Substitutions in an antibody against a Colletotrichum COX assembly protein

The surface this antibody Fv covers on the COX assembly mitochondrial protein of Colletotrichum spans helices and a loop, mixing charged side chains with small hydrophobic patches. All structures and binding effects described here are computed predictions, not measurements.

Target sequence: MHPHLHTKDNFECEDIMVALEECHAKGFLFKSLGGCNGAKDKVSECLRGARARRTEANRAAARAKREERENRIKEINKSLGLD

Starting Fv: VH: QVQLQQSDAELVKPGASVKISCKASGYNGITHLNHWVKQKPEQGLEWIGYIDVKDGESKYNEKFKGKATLTADKSSSTAYMQLNSLTSEDSAVYFCKMLPGLYWGQGTTLTVSS VL: DIVMTQSQKFMSTSLGNRVSVTCKASQNIGFSSAWFQQKPGQSPKTLIYSMDIRASGVPDRFTGSGSGTDFTLTINNVQSEDLAEYFCQQSLEEINTFGGGTKLEIK

A model of the two together, with the target as the first chain:
Amino acid sequence: MHPHLHTKDNFECEDIMVALEECHAKGFLFKSLGGCNGAKDKVSECLRGARARRTEANRAAARAKREERENRIKEINKSLGLD
Amino acid sequence: QVQLQQSDAELVKPGASVKISCKASGYNGITHLNHWVKQKPEQGLEWIGYIDVKDGESKYNEKFKGKATLTADKSSSTAYMQLNSLTSEDSAVYFCKMLPGLYWGQGTTLTVSS
Amino acid sequence: DIVMTQSQKFMSTSLGNRVSVTCKASQNIGFSSAWFQQKPGQSPKTLIYSMDIRASGVPDRFTGSGSGTDFTLTINNVQSEDLAEYFCQQSLEEINTFGGGTKLEIK
């Protein structure tokens, strides 16, 4: 099991990663005949989806921080009579 | 093969605190998330939160913030859940689980007797 | 939070029949669903995870399927030991949520 597979960045993919590792343990011949392709495809899809969700969450957090700063500045200006 | 062993059942009085343990064995669990779930008799399952045993970071269901505190001992692969200010509503079976749904502990029954 | 809804609280069937337990997610969760079996007085046992992957040691008469928001656990050739409550779960978000459960009775 790879250590980086258990980061919070990939938490939703832990189950499918274990499934792929268990499938590979069935042997080289089984793997070579494509017996693990379904799990492999799910791993790839899960990792891409997790990356996309994190990227969007980071963008949303940055937007929220900008809005919070702007609102805080407006409140300070109002209290000082500068608006 | 992963096994999760929880501490024994607890009978406590209202207002007390309790600390439930969950020890993982059979894998390198130091990097896995340890989840906690509550089940009252004849009711469904309710997610409490998780702790990352590797770095101690945790996340809670808002309903349980202030009620539950999750900690971990990386060297013993043990996660802990402390429940504070107990009331009869806290009487339940508590489960730890890992790998979102793959491995479940045997459960710890908590009875808060008034 | 993503709400997982199991619309039937109780289901009844006979030995040898096929039964399907359904679960609906309030938003698309991809394949990030799981099914658990819980017998009276026991901890939950994982049957299916990642929508259609059978957990180790689970009989192949249990199958999972789904379409992003609609998930089904199918039990073929129902046996007496299948008397249990069945729960679905989503694990797409860090805050996992569970369906309310479906109790299966065997006539």

Antibody residues carry H: for the heavy chain or L: for the light chain, numbered sequentially along each, and unprefixed residues belong to the target. Each design is compared with the baseline, the best design so far.

As a variant of the starting baseline, L:Phe31Leu is a weaker predicted binder. In CDR-L1, the phenylalanine rests against Lys42, Glu45 and Cys46. Leucine is smaller and lacks a flat ring, so it may cover this helical patch less well, though the variant cannot be placed reliably.

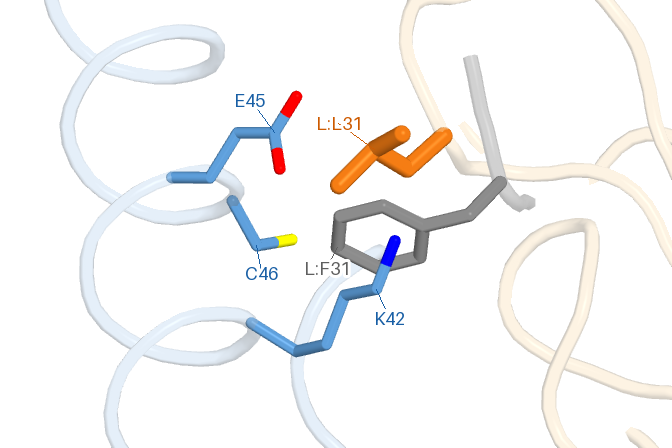
L:Phe31Leu beside Lys42, Glu45 and Cys46, with the old side chain gray, the new one orange and target residues blue. These views use one predicted model apiece and draw its polar contacts as dashes; some don't hold up in repeat predictions, and the text doesn't count them.

With H:Leu102Glu + L:Ser91Val in place, the antibody is predicted to bind worse. The CDR-H3 leucine packs against Asp15 and Val18, while the CDR-L3 serine grazes Phe11 and Glu12. The new pose is uncertain. Glutamate near Asp15 could be repelled, but the valine may also contribute.

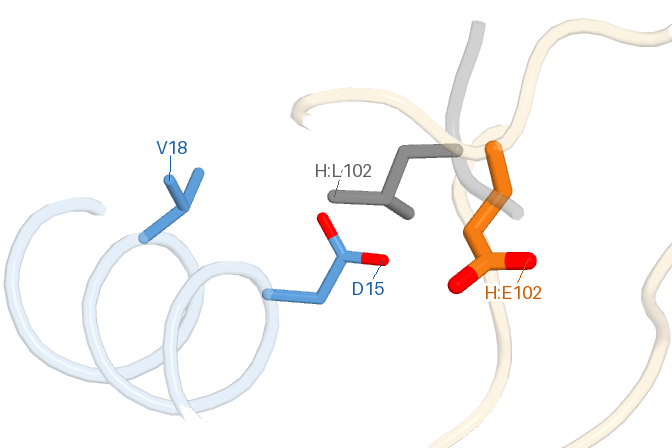
H:Leu102Glu with Asp15 and Val18.

After L:Leu92Ile, predicted affinity holds about level. Both side chains pack against Arg53 from CDR-L3, suggesting that either branched hydrocarbon can serve here. The baseline keeps leucine.

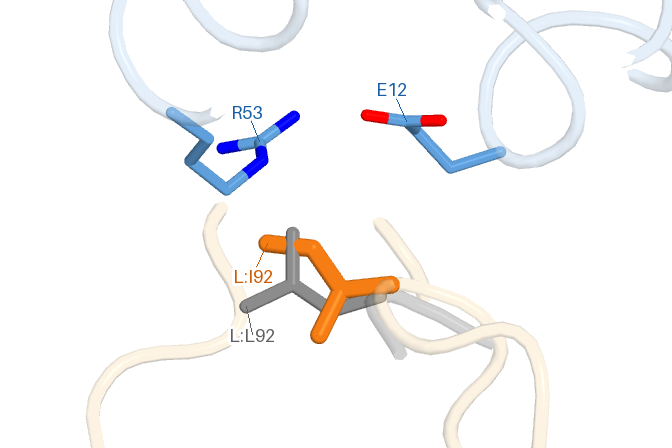
L:Leu92Ile with Glu12 and Arg53.

For L:Asp52Arg + L:Glu94His, modeled engagement of the target wanes. The CDR-L2 aspartate forms a salt bridge with Lys42, and the CDR-L3 glutamate lies against Phe11. No dependable pose emerges. Putting a positive charge opposite lysine is a likely cost, though it is not tested alone.

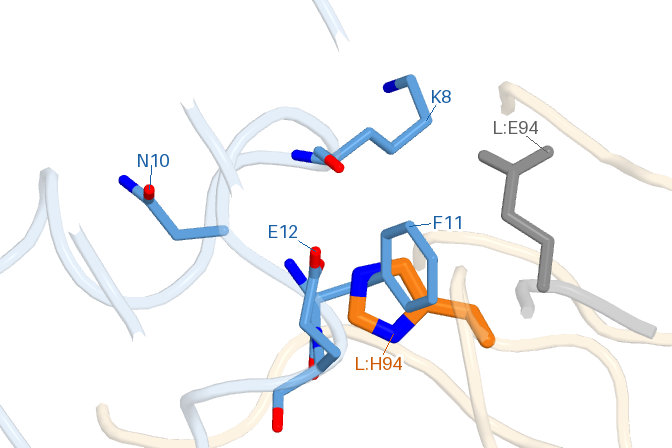
L:Glu94His, overlaid on the earlier pose, with Lys8, Phe11 and Glu12.

The model suggests that H:His32Ser + H:Glu57Tyr + H:Gly101Lys leaves affinity lower than before. The CDR-H1 histidine has no stable contact, the CDR-H2 glutamate pairs with Lys8, and the CDR-H3 glycine brushes Asp15. Tyrosine cannot supply the charge pair and lysine may crowd the glycine's space, but the new contacts are unresolved.

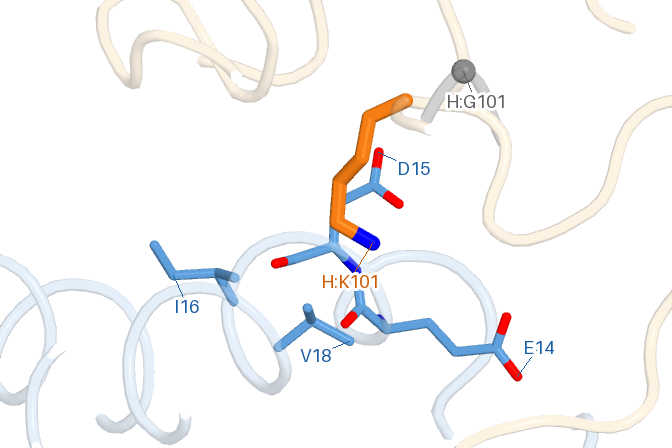
H:Gly101Lys, overlaid on the earlier pose, with Glu14, Asp15 and Val18.

In the modeled complex, H:Thr31Ser leaves binding essentially unchanged. This CDR-H1 residue skims His6 and Glu14 as threonine, and Thr7 and Glu14 as serine. Its methyl group seems to matter little in this setting, and threonine stays.

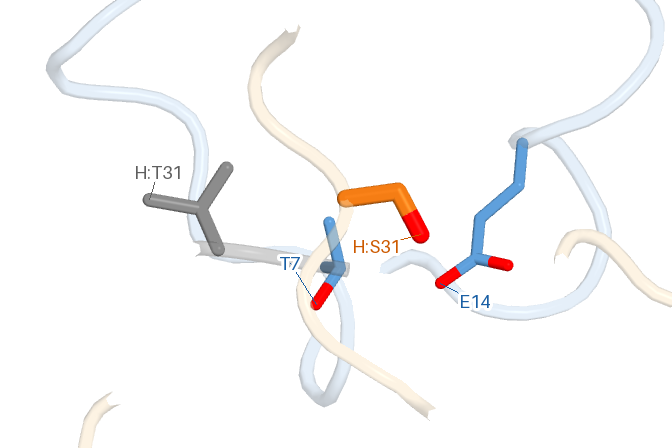
H:Thr31Ser with Thr7 and Glu14, the old binder overlaid on the new pose.

The H:Leu33Tyr + H:Tyr50Asp + L:Ser50Ala design is a weaker predicted binder. H:Leu33 in CDR-H1 lightly touches Lys8, Phe11 and Glu14, and H:Tyr50 in CDR-H2 just reaches Lys8. L:Ser50 in CDR-L2 hydrogen-bonds to Lys42 through its backbone, which alanine could also do. Without a trustworthy new pose, these contacts do not explain the decline.

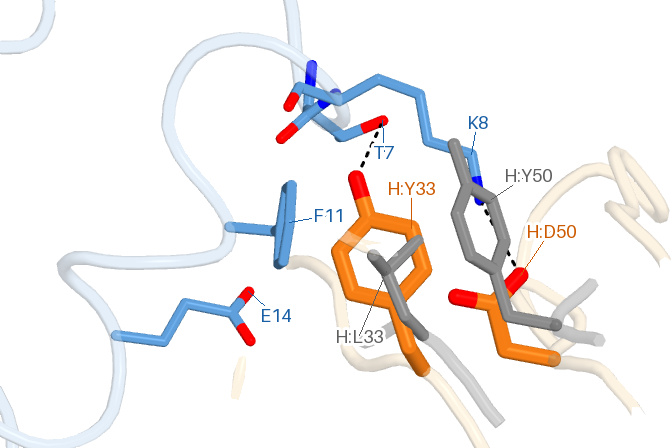
H:Leu33Tyr + H:Tyr50Asp with Lys8, Phe11 and Glu14.

With H:Asp52Gln + L:Ser50His, expected binding is about the same. In CDR-H2, glutamine gives up a salt bridge to Lys8 and only grazes Thr7, and H:Asp55 loses its bridge to Lys8 too. The histidine trades the backbone bond to Lys42 for packing on Ile16 and Cys46. L:Ile53 gains Ile16 and Lys42, while L:Phe31 leaves Lys42 and Cys46. Gains and losses may cancel, and neither substitution is kept.

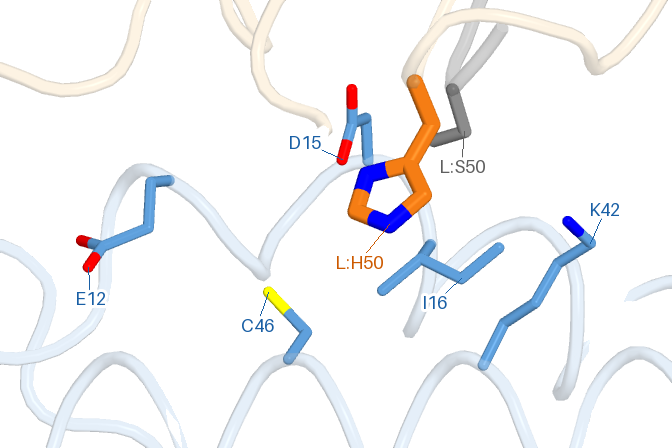
L:Ser50His with Ile16, Lys42 and Cys46.

As a result of H:Asp52Gln + L:Ser91Val + L:Leu92Trp, predicted affinity decreases, and the pose becomes uncertain. The charge pairing with Lys8 is again removed, and tryptophan may be too bulky for leucine's place against Arg53. Valine at L:91, near Phe11 and Glu12, now features in two weaker designs, though never alone.

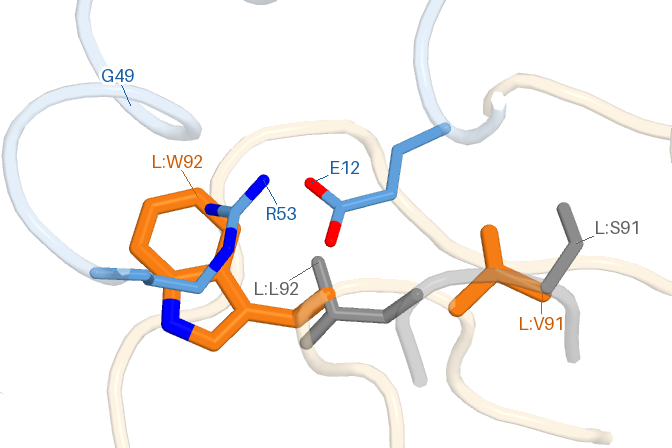
L:Leu92Trp + L:Ser91Val with Glu12, Gly49 and Arg53.

Engagement by H:Leu102Ile + L:Phe31Tyr + L:Tyr49Leu is predicted to weaken. All three reshape packing residues: H:Leu102 against Asp15 and Val18, L:Phe31 against Lys42, Glu45 and Cys46, and framework L:Tyr49 against Asp15 and Ala19. With no reliable placement, the cause stays open, but conservative substitutions can plausibly add up to a poor fit.

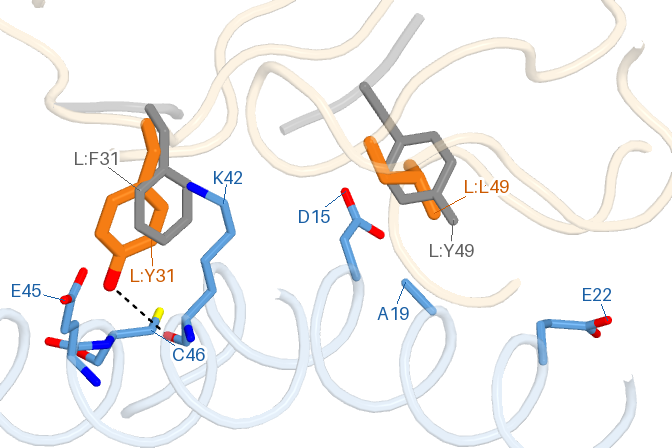
L:Phe31Tyr + L:Tyr49Leu with Asp15, Ala19, Lys42, Glu45 and Cys46.

The model suggests that L:Ser32Leu leaves affinity higher than before. The CDR-L1 serine makes no lasting contact, whereas leucine reaches Glu12. Even an acidic residue has methylene groups to pack against, and leucine probably fills unused space beside them. This design becomes the baseline.

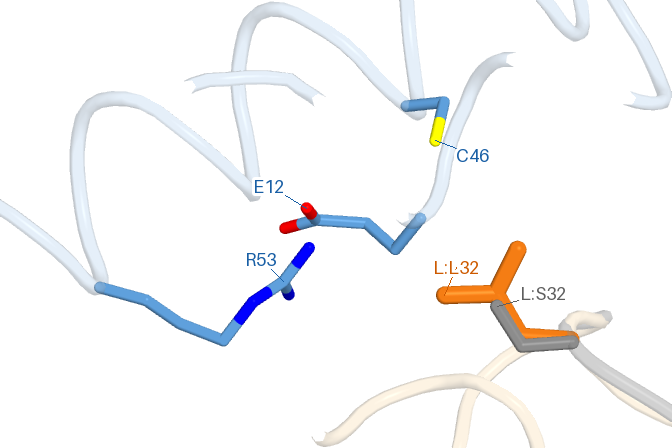
L:Ser32Leu with Glu12, Cys46 and Arg53.

In the modeled complex, H:His32Arg + H:Pro100Gly loosens binding. Arginine packs on Leu5, where histidine only brushed His6. In CDR-H3, glycine replaces proline's packing on Asp15 with a backbone hydrogen bond, but H:Gly101 loses its own bond to Asp15 and H:Leu102 stops packing there. A more flexible loop may grip this aspartate less well. The baseline stands.

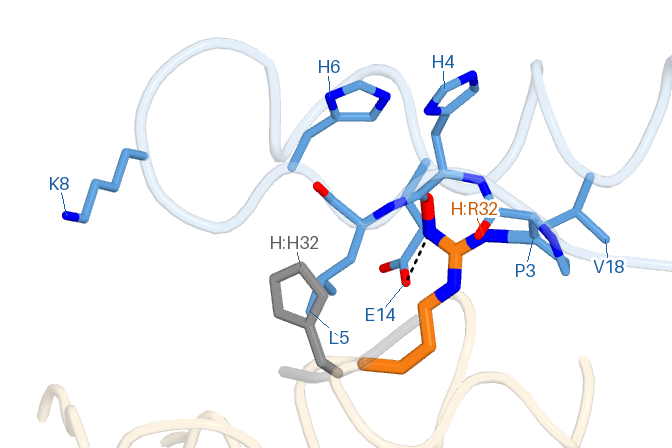
H:His32Arg with Leu5, His6 and Glu14.

As a variant of the baseline, H:Leu102Arg + L:Glu94Leu is a stronger predicted binder. Where H:Leu102 packed on Asp15 and Val18, arginine hydrogen-bonds to the Asp15 backbone and forms a salt bridge with Glu22. L:Leu94 keeps the Phe11 contact with a hydrophobic side chain better suited to a ring, and L:Phe31 gains Ile16. Either substitution could be responsible, and both are carried forward.

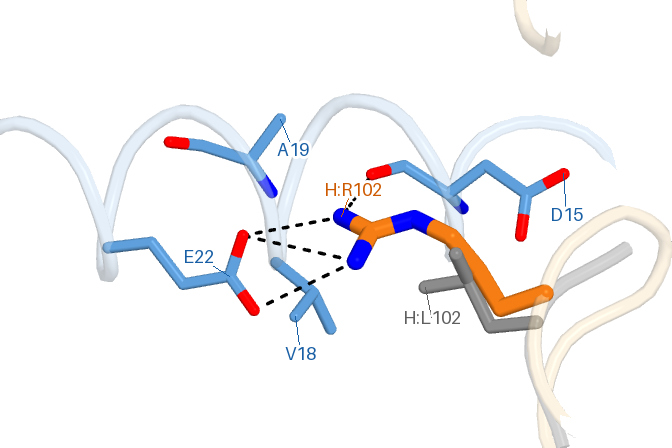
H:Leu102Arg with Asp15, Val18, Ala19 and Glu22.

With H:Asp55Leu + L:Leu32Asp + L:Ser91Arg in place, the antibody is predicted to bind far worse. CDR-H2 loses an acid that pairs with Lys8. Aspartate replaces the leucine now packed on Glu12 and Cys46, probably setting like charges together, and arginine may crowd the serine's spot by Phe11 and Glu12. No credible pose separates these effects, and the baseline is retained.

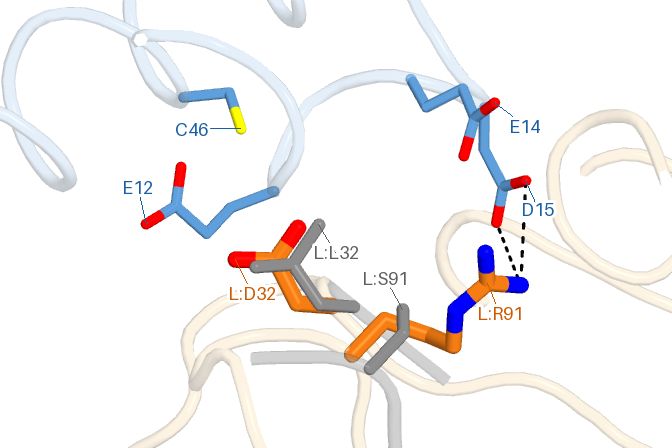
L:Ser91Arg + L:Leu32Asp with Glu12, Asp15 and Cys46.

As a result of H:Leu33Gln + H:Val53Leu + H:Leu99Pro, predicted affinity increases. H:Leu33 packed on Lys8 and Glu14; glutamine packs on Phe11 and Glu14 and hydrogen-bonds to the Phe11 backbone. In CDR-H3, proline keeps leucine's contacts with Glu14 and Val18 and adds Asp15, perhaps also stiffening the loop. H:53 in CDR-H2 has no steady contact either way. H:Thr31 settles against Glu14 and Val18 and H:His35 against Phe11, while H:Pro100 and L:Tyr49 leave Asp15. All three substitutions are kept, their individual effects unknown.

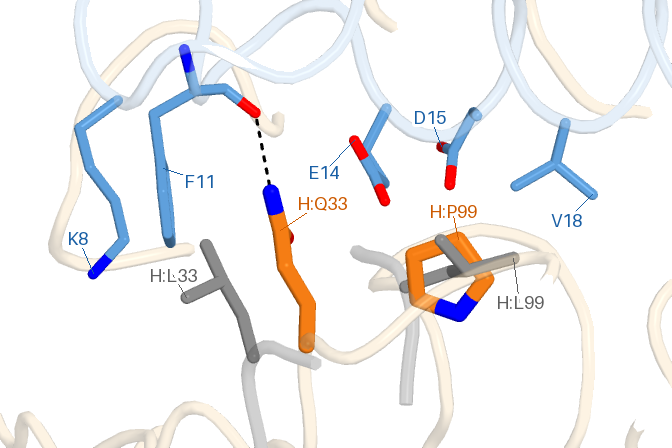
H:Leu99Pro + H:Leu33Gln with Phe11, Glu14, Asp15 and Val18.

The best design overall therefore carries H:Leu33Gln + H:Val53Leu + H:Leu99Pro + H:Leu102Arg + L:Ser32Leu + L:Glu94Leu. It is predicted to bind far better than the start, with moderate confidence in its interface.

Final Fv: VH: QVQLQQSDAELVKPGASVKISCKASGYNGITHQNHWVKQKPEQGLEWIGYIDLKDGESKYNEKFKGKATLTADKSSSTAYMQLNSLTSEDSAVYFCKMPPGRYWGQGTTLTVSS VL: DIVMTQSQKFMSTSLGNRVSVTCKASQNIGFLSAWFQQKPGQSPKTLIYSMDIRASGVPDRFTGSGSGTDFTLTINNVQSEDLAEYFCQQSLELINTFGGGTKLEIK

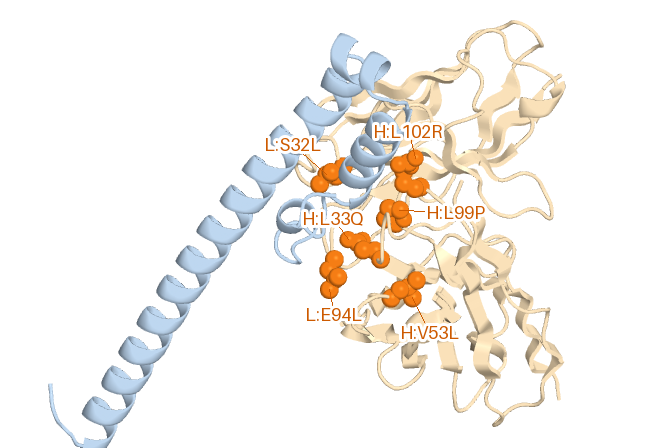
The final complex, with the target pale blue, the binder pale orange and side chains that differ from the start as orange spheres.

The predictions favor complementary charges around snug packing. Acids at H:52, H:55 and H:57 meet Lys8, an acid at L:52 meets Lys42, and arginine at H:102 reaches Glu22. Phenylalanine at L:31 and leucine at L:32 cover the Cys46 region, leucine or isoleucine at L:92 suits Arg53, and leucine at L:94 and glutamine at H:33 engage Phe11. Prolines at H:99 and H:100, followed by glycine, make up the favored loop over Asp15 and Val18. The predictions discourage leucine at L:31 and, on the weaker evidence of combined substitutions, larger side chains at L:91, tryptophan at L:92, removing the acids facing Lys8 without compensation, and placing like charges opposite Glu12, Asp15 or Lys42.